# Substitutions in a nanobody designed against an Mrr-like domain protein

The target was the restriction system protein Mrr-like N-terminal domain-containing protein from Candidatus Muproteobacteria.

Target sequence: MNERRFVKQYAKSLSGGPKKFVAILAYLAKGDTSKEVSLNEIEQLWNRTSSKALLGMKFNRFFPTTAKEHGWVNSRKRGLYSLDRSWKDIFSND

Starting nanobody, numbered sequentially along the chain: QVQLQESGGGLVQAGGSLRLSCAASGRTSSIKSMGWFRQAPGKEREFVATVGWSSGSTVYADFVKGRFTLSRDNAKNMVYLQMNSLKPEDTAVYYCGASKIELFGDPIFFIDYWGQGTQVTVSS

In silico complex, binder last:
Amino acid sequence: MNERRFVKQYAKSLSGGPKKFVAILAYLAKGDTSKEVSLNEIEQLWNRTSSKALLGMKFNRFFPTTAKEHGWVNSRKRGLYSLDRSWKDIFSND
Amino acid sequence: QVQLQESGGGLVQAGGSLRLSCAASGRTSSIKSMGWFRQAPGKEREFVATVGWSSGSTVYADFVKGRFTLSRDNAKNMVYLQMNSLKPEDTAVYYCGASKIELFGDPIFFIDYWGQGTQVTVSS
Repeated sequence: MNERRFVKQYAKSLSGGPKKFVAILAYLAKGDTSKEVSLNEIEQLWNRTSSKALLGMKFNRFFPTTAKEHGWVNSRKRGLYSLDRSWKDIFSND
Repeated sequence: QVQLQESGGGLVQAGGSLRLSCAASGRTSSIKSMGWFRQAPGKEREFVATVGWSSGSTVYADFVKGRFTLSRDNAKNMVYLQMNSLKPEDTAVYYCGASKIELFGDPIFFIDYWGQGTQVTVSS
């Protein structure tokens, strides 16, 4: 599945930028919780898919911080993120 | 904890048909999608067809080209894959998969539960 289709199907409907950030990380990491992905890669994909029909918002540097606070992602080294095993909780209803 | 059991695999000549079945048991109320995936020797497991458990929406991989039909029964804990016009390249182990989220095909990493697989072999 290409990135535009993934964002449209799985990220567009998520409530808020932090959940959308986690979904993009999941796409780039292919769901692998041991894979580290650079913030630059995540931002580049975000920027390619930020249109109203897709993510519908600009990237915000607080999105990774908030995602980490929720425990959905981990960062052992500045600028690198990995999925926590709880990451699919972003799809649960609040 | 959900258990998936596939059945219906076998050996068939090219142009033939098979019908695969998958039964879900256990804590099935958490399932929002089920589907079929396949893995040929030396290749990665790939999406074949999925259905949203509550919506009834079905999605097929491009290589299916109308040859396979995914259906589910009244209990909604069973899915079937009718495979027609089988080709040697359809030879693979076919896995039933289930997800706690509604799927629209791939990606495969959303699958939470896997069956053990059933072999389909298509001879030329």

All structures and binding effects described here were computed, not measured.

(1) The first variant, p.Asp106Leu + p.Phe110Trp, altered the binder's CDR3 loop. In the starting design, the initial reference, Asp106 hydrogen-bonded to target Met1 and Tyr10, while Phe110 lay against target Phe6, Tyr10, Trp87 and Phe91. The predicted effect was strongly negative. No reliable binding pose emerged; lost polarity at 106 or excess bulk at 110 may have been responsible.

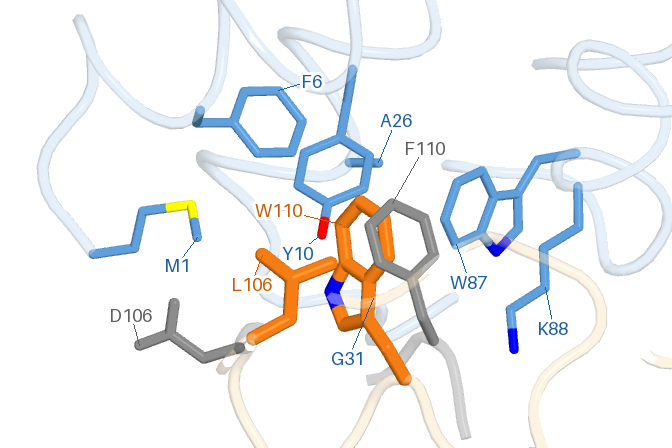
Substitutions p.Asp106Leu + p.Phe110Trp (old side chains gray, new orange) with target Met1, Phe6, Tyr10 and Trp87 (blue). Only one of the repeated predictions is pictured each time, with dashes for its possible hydrogen bonds; only those that persist from model to model count as bonds in the text.

(2) Substitution p.Phe109Arg replaced a CDR3 ring that contacted target Ala26, Lys30, Gly31 and Trp87. The variant was expected to be a much weaker binder than the reference. Its placement was uncertain, but a charged side chain probably suited this largely nonpolar site poorly.

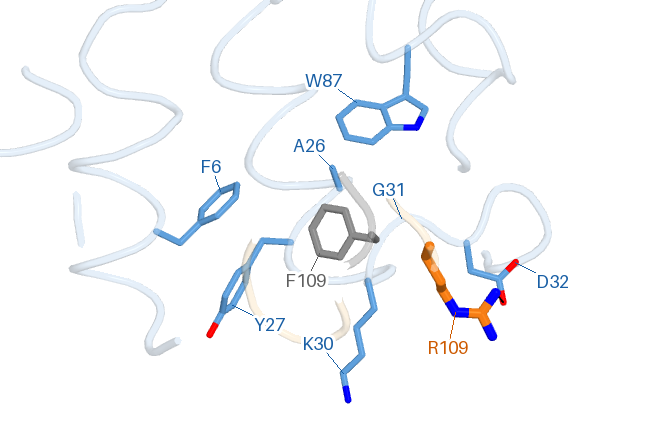
Substitution p.Phe109Arg with target Ala26, Lys30, Gly31, Asp32 and Trp87.

(3) In p.Phe104Leu + p.Phe109Leu, the same ring was exchanged along with CDR3 Phe104, which rested on target Gln9 and Tyr10. The pair was expected to reduce affinity greatly. The complex could not be modelled with confidence, possibly because leucine lacks the broad, flat faces of these rings.

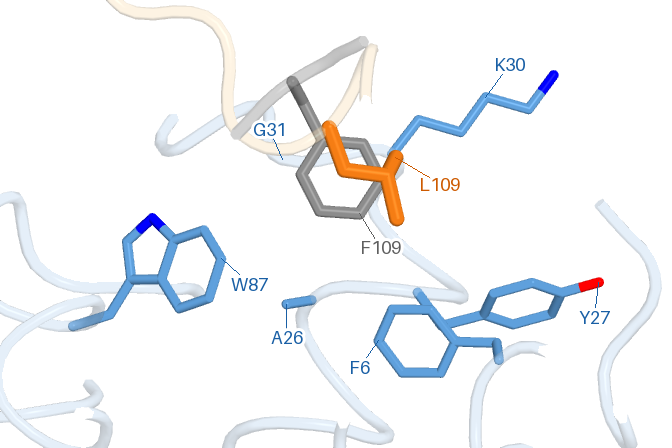
Substitution p.Phe109Leu with target Phe6, Ala26, Tyr27 and Trp87.

(4) Variant p.Phe104Ser + p.Pro107Tyr changed Phe104 and the CDR3 proline that sat against target Met1, Phe6 and Tyr10. Its predicted effect was negative. Tyr107 kept the proline's partners, but Ser104 retained only a backbone hydrogen bond to Tyr10. Binder Gly105 gained a similar bond, while Asp106 lost its Met1 and Tyr10 contacts. Reduced packing and a rearranged loop were both plausible causes.

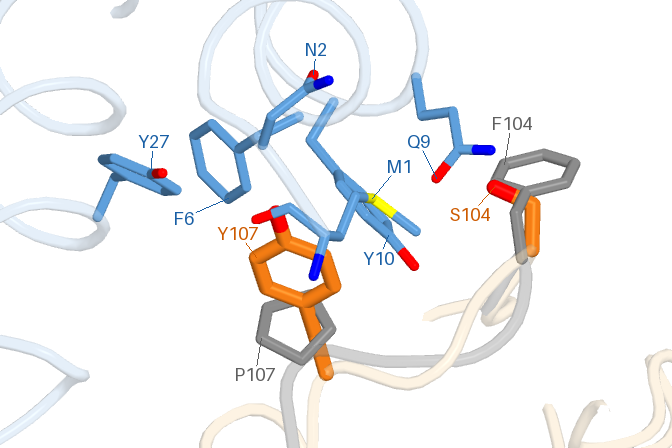
Substitutions p.Phe104Ser + p.Pro107Tyr with target Met1, Phe6, Gln9 and Tyr10.

(5) Variant p.Phe104Tyr + p.Phe110Tyr added hydroxyls to two binder rings, one beside target Gln9 and Tyr10, the other within the target's aromatic cluster of Phe6, Tyr10, Trp87 and Phe91. A far weaker binder was expected. No dependable pose was found; the cost of burying a hydroxyl at 110 was one possible explanation.

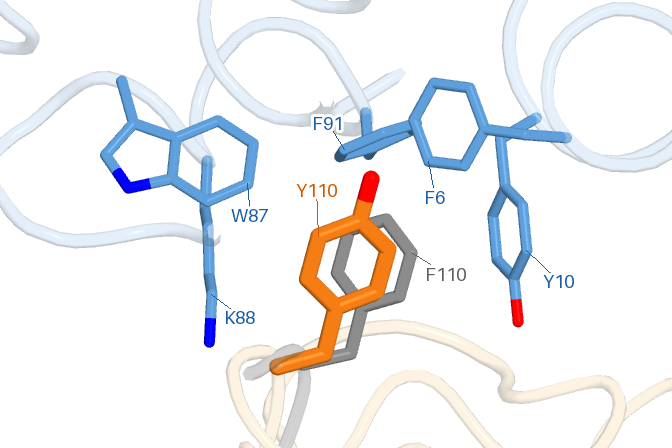
Substitution p.Phe110Tyr with target Phe6, Tyr10, Trp87 and Phe91.

(6) In p.Ile101Leu + p.Pro107Lys, the replaced CDR3 isoleucine had touched target Phe91, and the proline target Met1, Phe6 and Tyr10. The predicted effect was sharply negative, and the binding geometry was unresolved. Lysine may have loosened the loop or brought charge onto a hydrophobic patch, although neither substitution was tested alone.

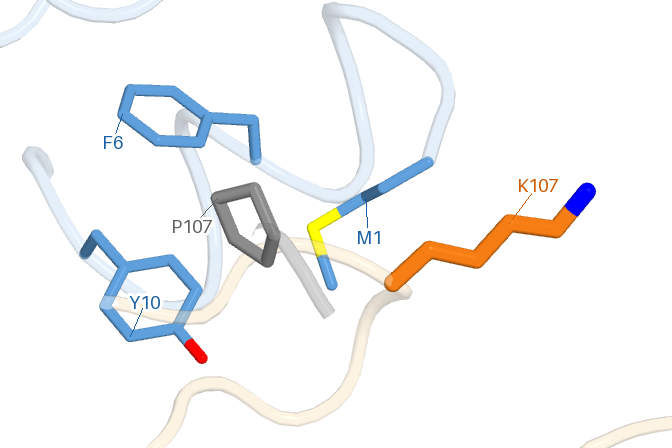
Substitution p.Pro107Lys, overlaid on the reference pose, with target Met1, Phe6 and Tyr10.

(7) Variant p.Phe109Tyr + p.Ile111Ala altered the ring beside target Ala26, Lys30, Gly31 and Trp87, plus a CDR3 residue that only grazed target Lys88. It was expected to reduce affinity. Tyr109 kept Lys30 and Gly31 but lost Ala26, Trp87 and its backbone hydrogen bond to Lys88, while Ala111 remained peripheral. This suggested a poorly accommodated hydroxyl, without excluding an effect of Ala111.

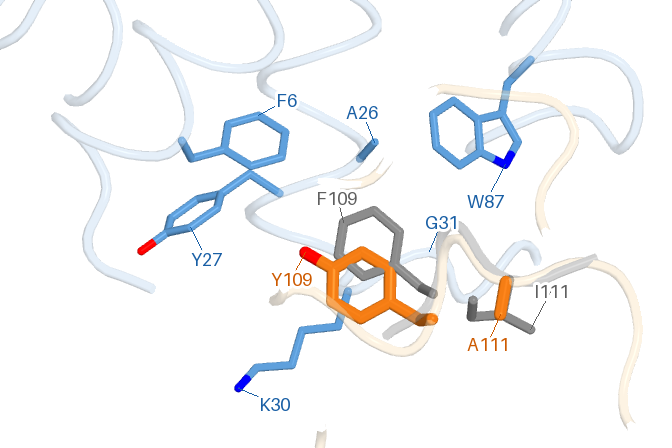
Substitutions p.Phe109Tyr + p.Ile111Ala with target Ala26, Lys30, Gly31 and Trp87.

(8) Variant p.Asp106Ile + p.Ile111Tyr replaced the aspartate bonded to the target Met1 backbone and the isoleucine skirting target Lys88. It was expected to be a much weaker binder and yielded no trustworthy pose. As in variant 1, a hydrocarbon side chain at 106 could not accept a hydrogen bond, which may have contributed.

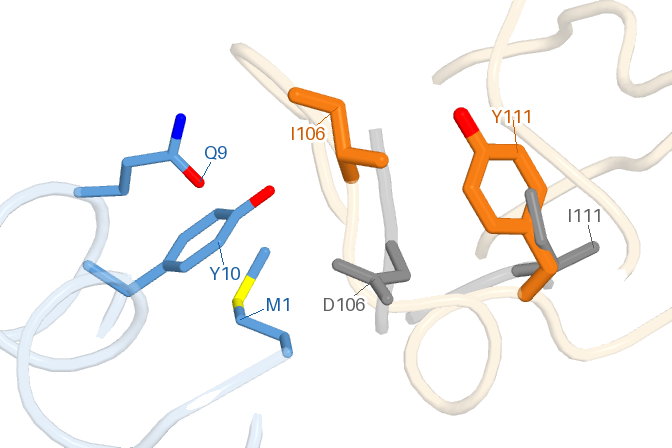
Substitutions p.Asp106Ile + p.Ile111Tyr with target Met1, Gln9 and Tyr10.

(9) On its own, p.Phe109Leu removed the ring between target Trp87 and the Lys30–Gly31 loop. The predicted effect was negative, and the pose was uncertain. Leucine probably filled the site less completely. The larger penalty in variant 3 implied that binder Phe104 mattered as well.

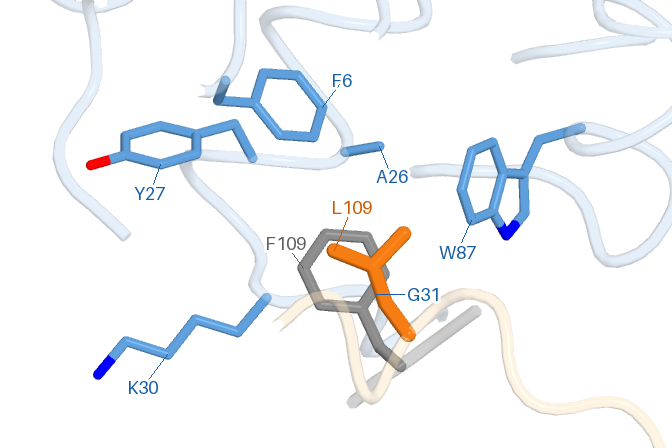
Substitution p.Phe109Leu with target Ala26, Lys30, Gly31 and Trp87.

(10) Variant p.Leu103Ile + p.Phe110Leu changed a CDR3 leucine that scarcely reached target Tyr10 and the ring within the target's aromatic cluster. It was expected to enhance affinity and became the reference. Ile103 now leaned on Tyr10, and binder Phe109 gained target Tyr27. Leu110 kept only Tyr10 and its backbone hydrogen bond to target Lys88. A smaller residue at 110 may have let its neighbours settle closer, but the two substitutions were not separated.

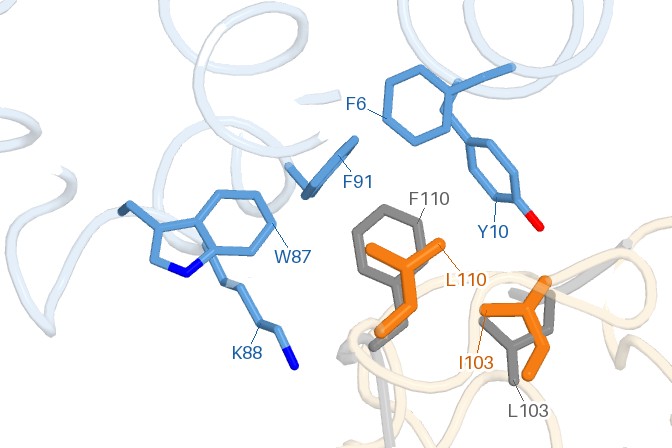
Substitutions p.Leu103Ile + p.Phe110Leu with target Phe6, Tyr10, Trp87, Lys88 and Phe91.

(11) Substitution p.Phe104Tyr added a hydroxyl to the ring lying on target Gln9 and Tyr10. The predicted effect was essentially neutral, and the reference was retained. Tyr104 preserved both contacts and the backbone hydrogen bond to Tyr10. This tolerance pointed to Tyr110 as the likelier liability in variant 5.

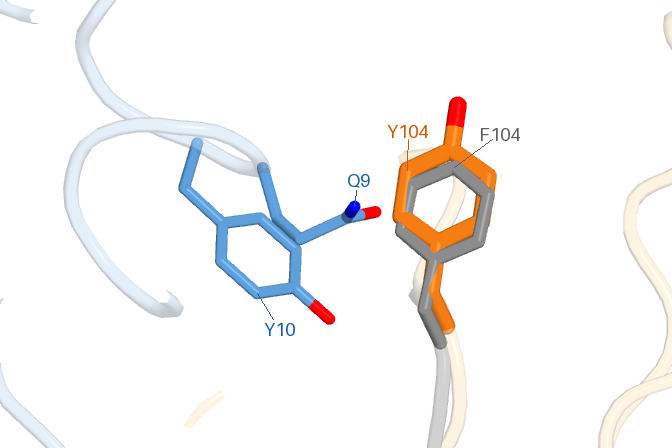
Substitution p.Phe104Tyr with target Gln9 and Tyr10.

(12) Variant p.Ile101Met + p.Phe104Asn replaced the same ring and an isoleucine that now contacted target Tyr10 and Phe91. Affinity was expected to fall steeply. Met101 kept both partners, whereas Asn104 made only the backbone hydrogen bond. Binder Asp106 also lost its bond to Tyr10, and Phe109 its contact with target Tyr27. Removing the ring probably unsettled the loop, though Met101 could have contributed.

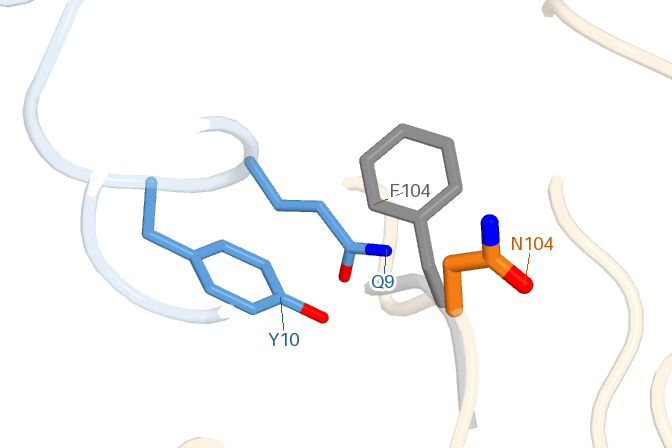
Substitution p.Phe104Asn with target Gln9 and Tyr10.

(13) Substitution p.Phe109Met exchanged a ring surrounded by target Phe6, Ala26, Tyr27, Lys30, Gly31 and Trp87 for a flexible chain. A weaker binder was expected. Met109 retained every partner except Tyr27, suggesting that the site rewarded a broad, rigid shape as well as hydrophobicity.

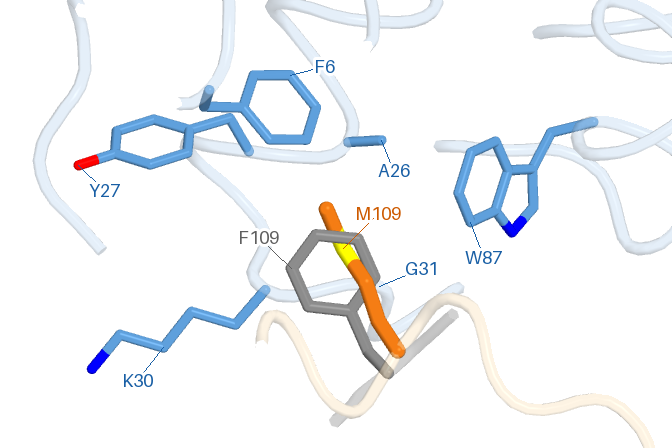
Substitution p.Phe109Met with target Phe6, Ala26, Tyr27 and Trp87.

(14) In p.Val59Pro + p.Asp106Glu, the CDR2 valine had no persistent target contact, while the aspartate engaged target Met1 and Tyr10 and, in this reference, formed a salt bridge with target Arg5. The predicted effect was positive, and both substitutions were carried forward. Glu106 kept the Met1 and Tyr10 interactions but not the salt bridge, binder Ile103 lost its Tyr10 packing, and Pro59 made no lasting contact. These contacts did not explain the gain.

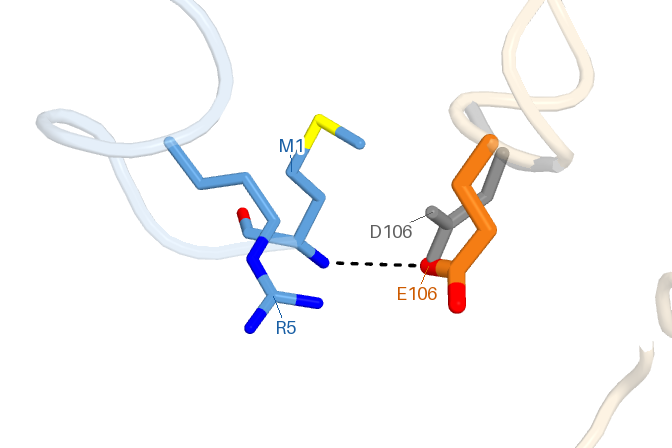
Substitution p.Asp106Glu with target Met1 and Arg5.

(15) Substitution p.Phe109Trp enlarged the ring bordered by target Phe6, Ala26, Tyr27, Lys30, Gly31 and Trp87. The variant was expected to be a stronger binder and became the reference. Trp109 kept all these neighbours, while binder Ile101 gained target Lys88 and Leu110 gained Trp87. Fuller packing apparently outweighed the loss of hydrogen bonds from the residue 109 backbone to Lys88 and from binder Glu106 to target Met1.

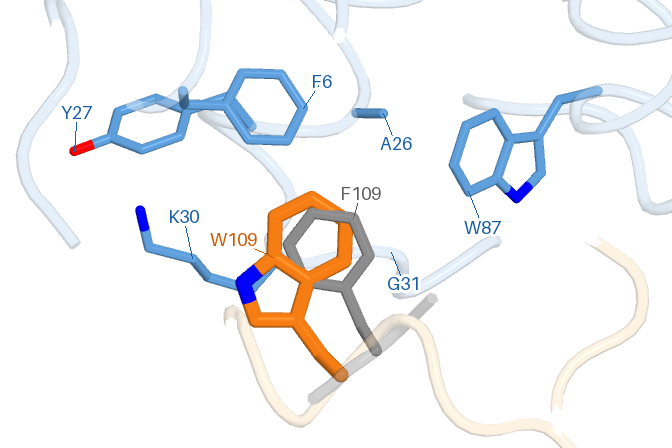
Substitution p.Phe109Trp with target Phe6, Ala26, Tyr27, Lys30, Gly31 and Trp87.

(16) Variant p.Phe104Tyr + p.Leu110Ala altered the ring on target Gln9 and Tyr10 and the leucine against target Tyr10 and Trp87. It was expected to reduce affinity. Both positions kept their backbone hydrogen bonds, but Ala110 lost its packing and Tyr104 rested only on Gln9. Since Tyr104 had been neutral in an earlier background, the small alanine was the more probable cause.

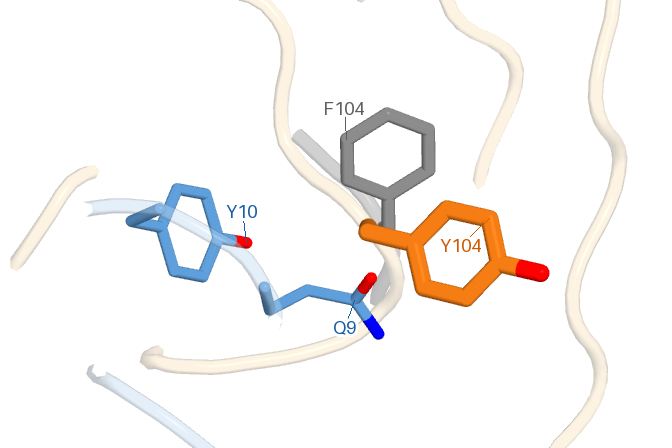
Substitution p.Phe104Tyr with target Gln9 and Tyr10.

The best design was variant 15, carrying p.Val59Pro + p.Leu103Ile + p.Asp106Glu + p.Phe109Trp + p.Phe110Leu. It was expected to be a far stronger binder than the starting nanobody, and its interface was modelled with confidence.

Final sequence: QVQLQESGGGLVQAGGSLRLSCAASGRTSSIKSMGWFRQAPGKEREFVATVGWSSGSTPYADFVKGRFTLSRDNAKNMVYLQMNSLKPEDTAVYYCGASKIEIFGEPIWLIDYWGQGTQVTVSS

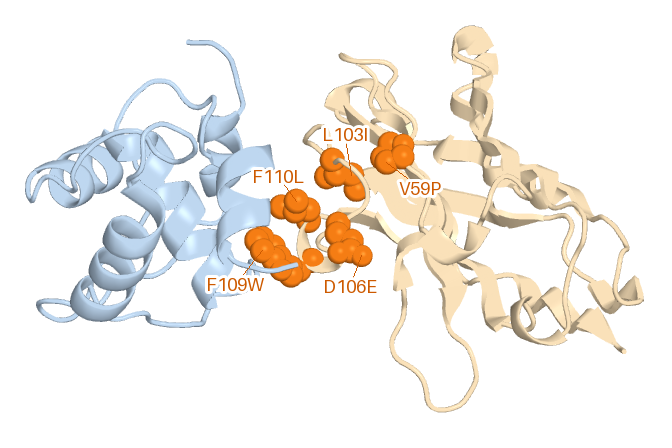
The final complex, with the target pale blue, the binder pale orange and side chains differing from the start as orange spheres.

Overall, the predictions favored a largely hydrophobic CDR3 spread over the target's helical aromatic residues. At binder position 109, between target Trp87 and the Ala26–Gly31 segment, tryptophan was preferred to phenylalanine; leucine, methionine, a tyrosine-containing variant and especially arginine fared worse. Position 104 called for phenylalanine or tyrosine against target Gln9 and Tyr10. Position 110 appeared best served by a medium nonpolar residue such as leucine, and 106 by an acidic one near target Met1, although both were changed only in pairs. The interface also retained binder Ile101 on target Lys88 and Phe91, Pro107 on target Met1, Phe6 and Tyr10, and a salt bridge from binder Asp112 to target Lys88. On the evidence of paired substitutions, the predictions argued against removing the ring at 104, making 106 hydrophobic, replacing Pro107, or placing alanine, tyrosine or tryptophan at 110.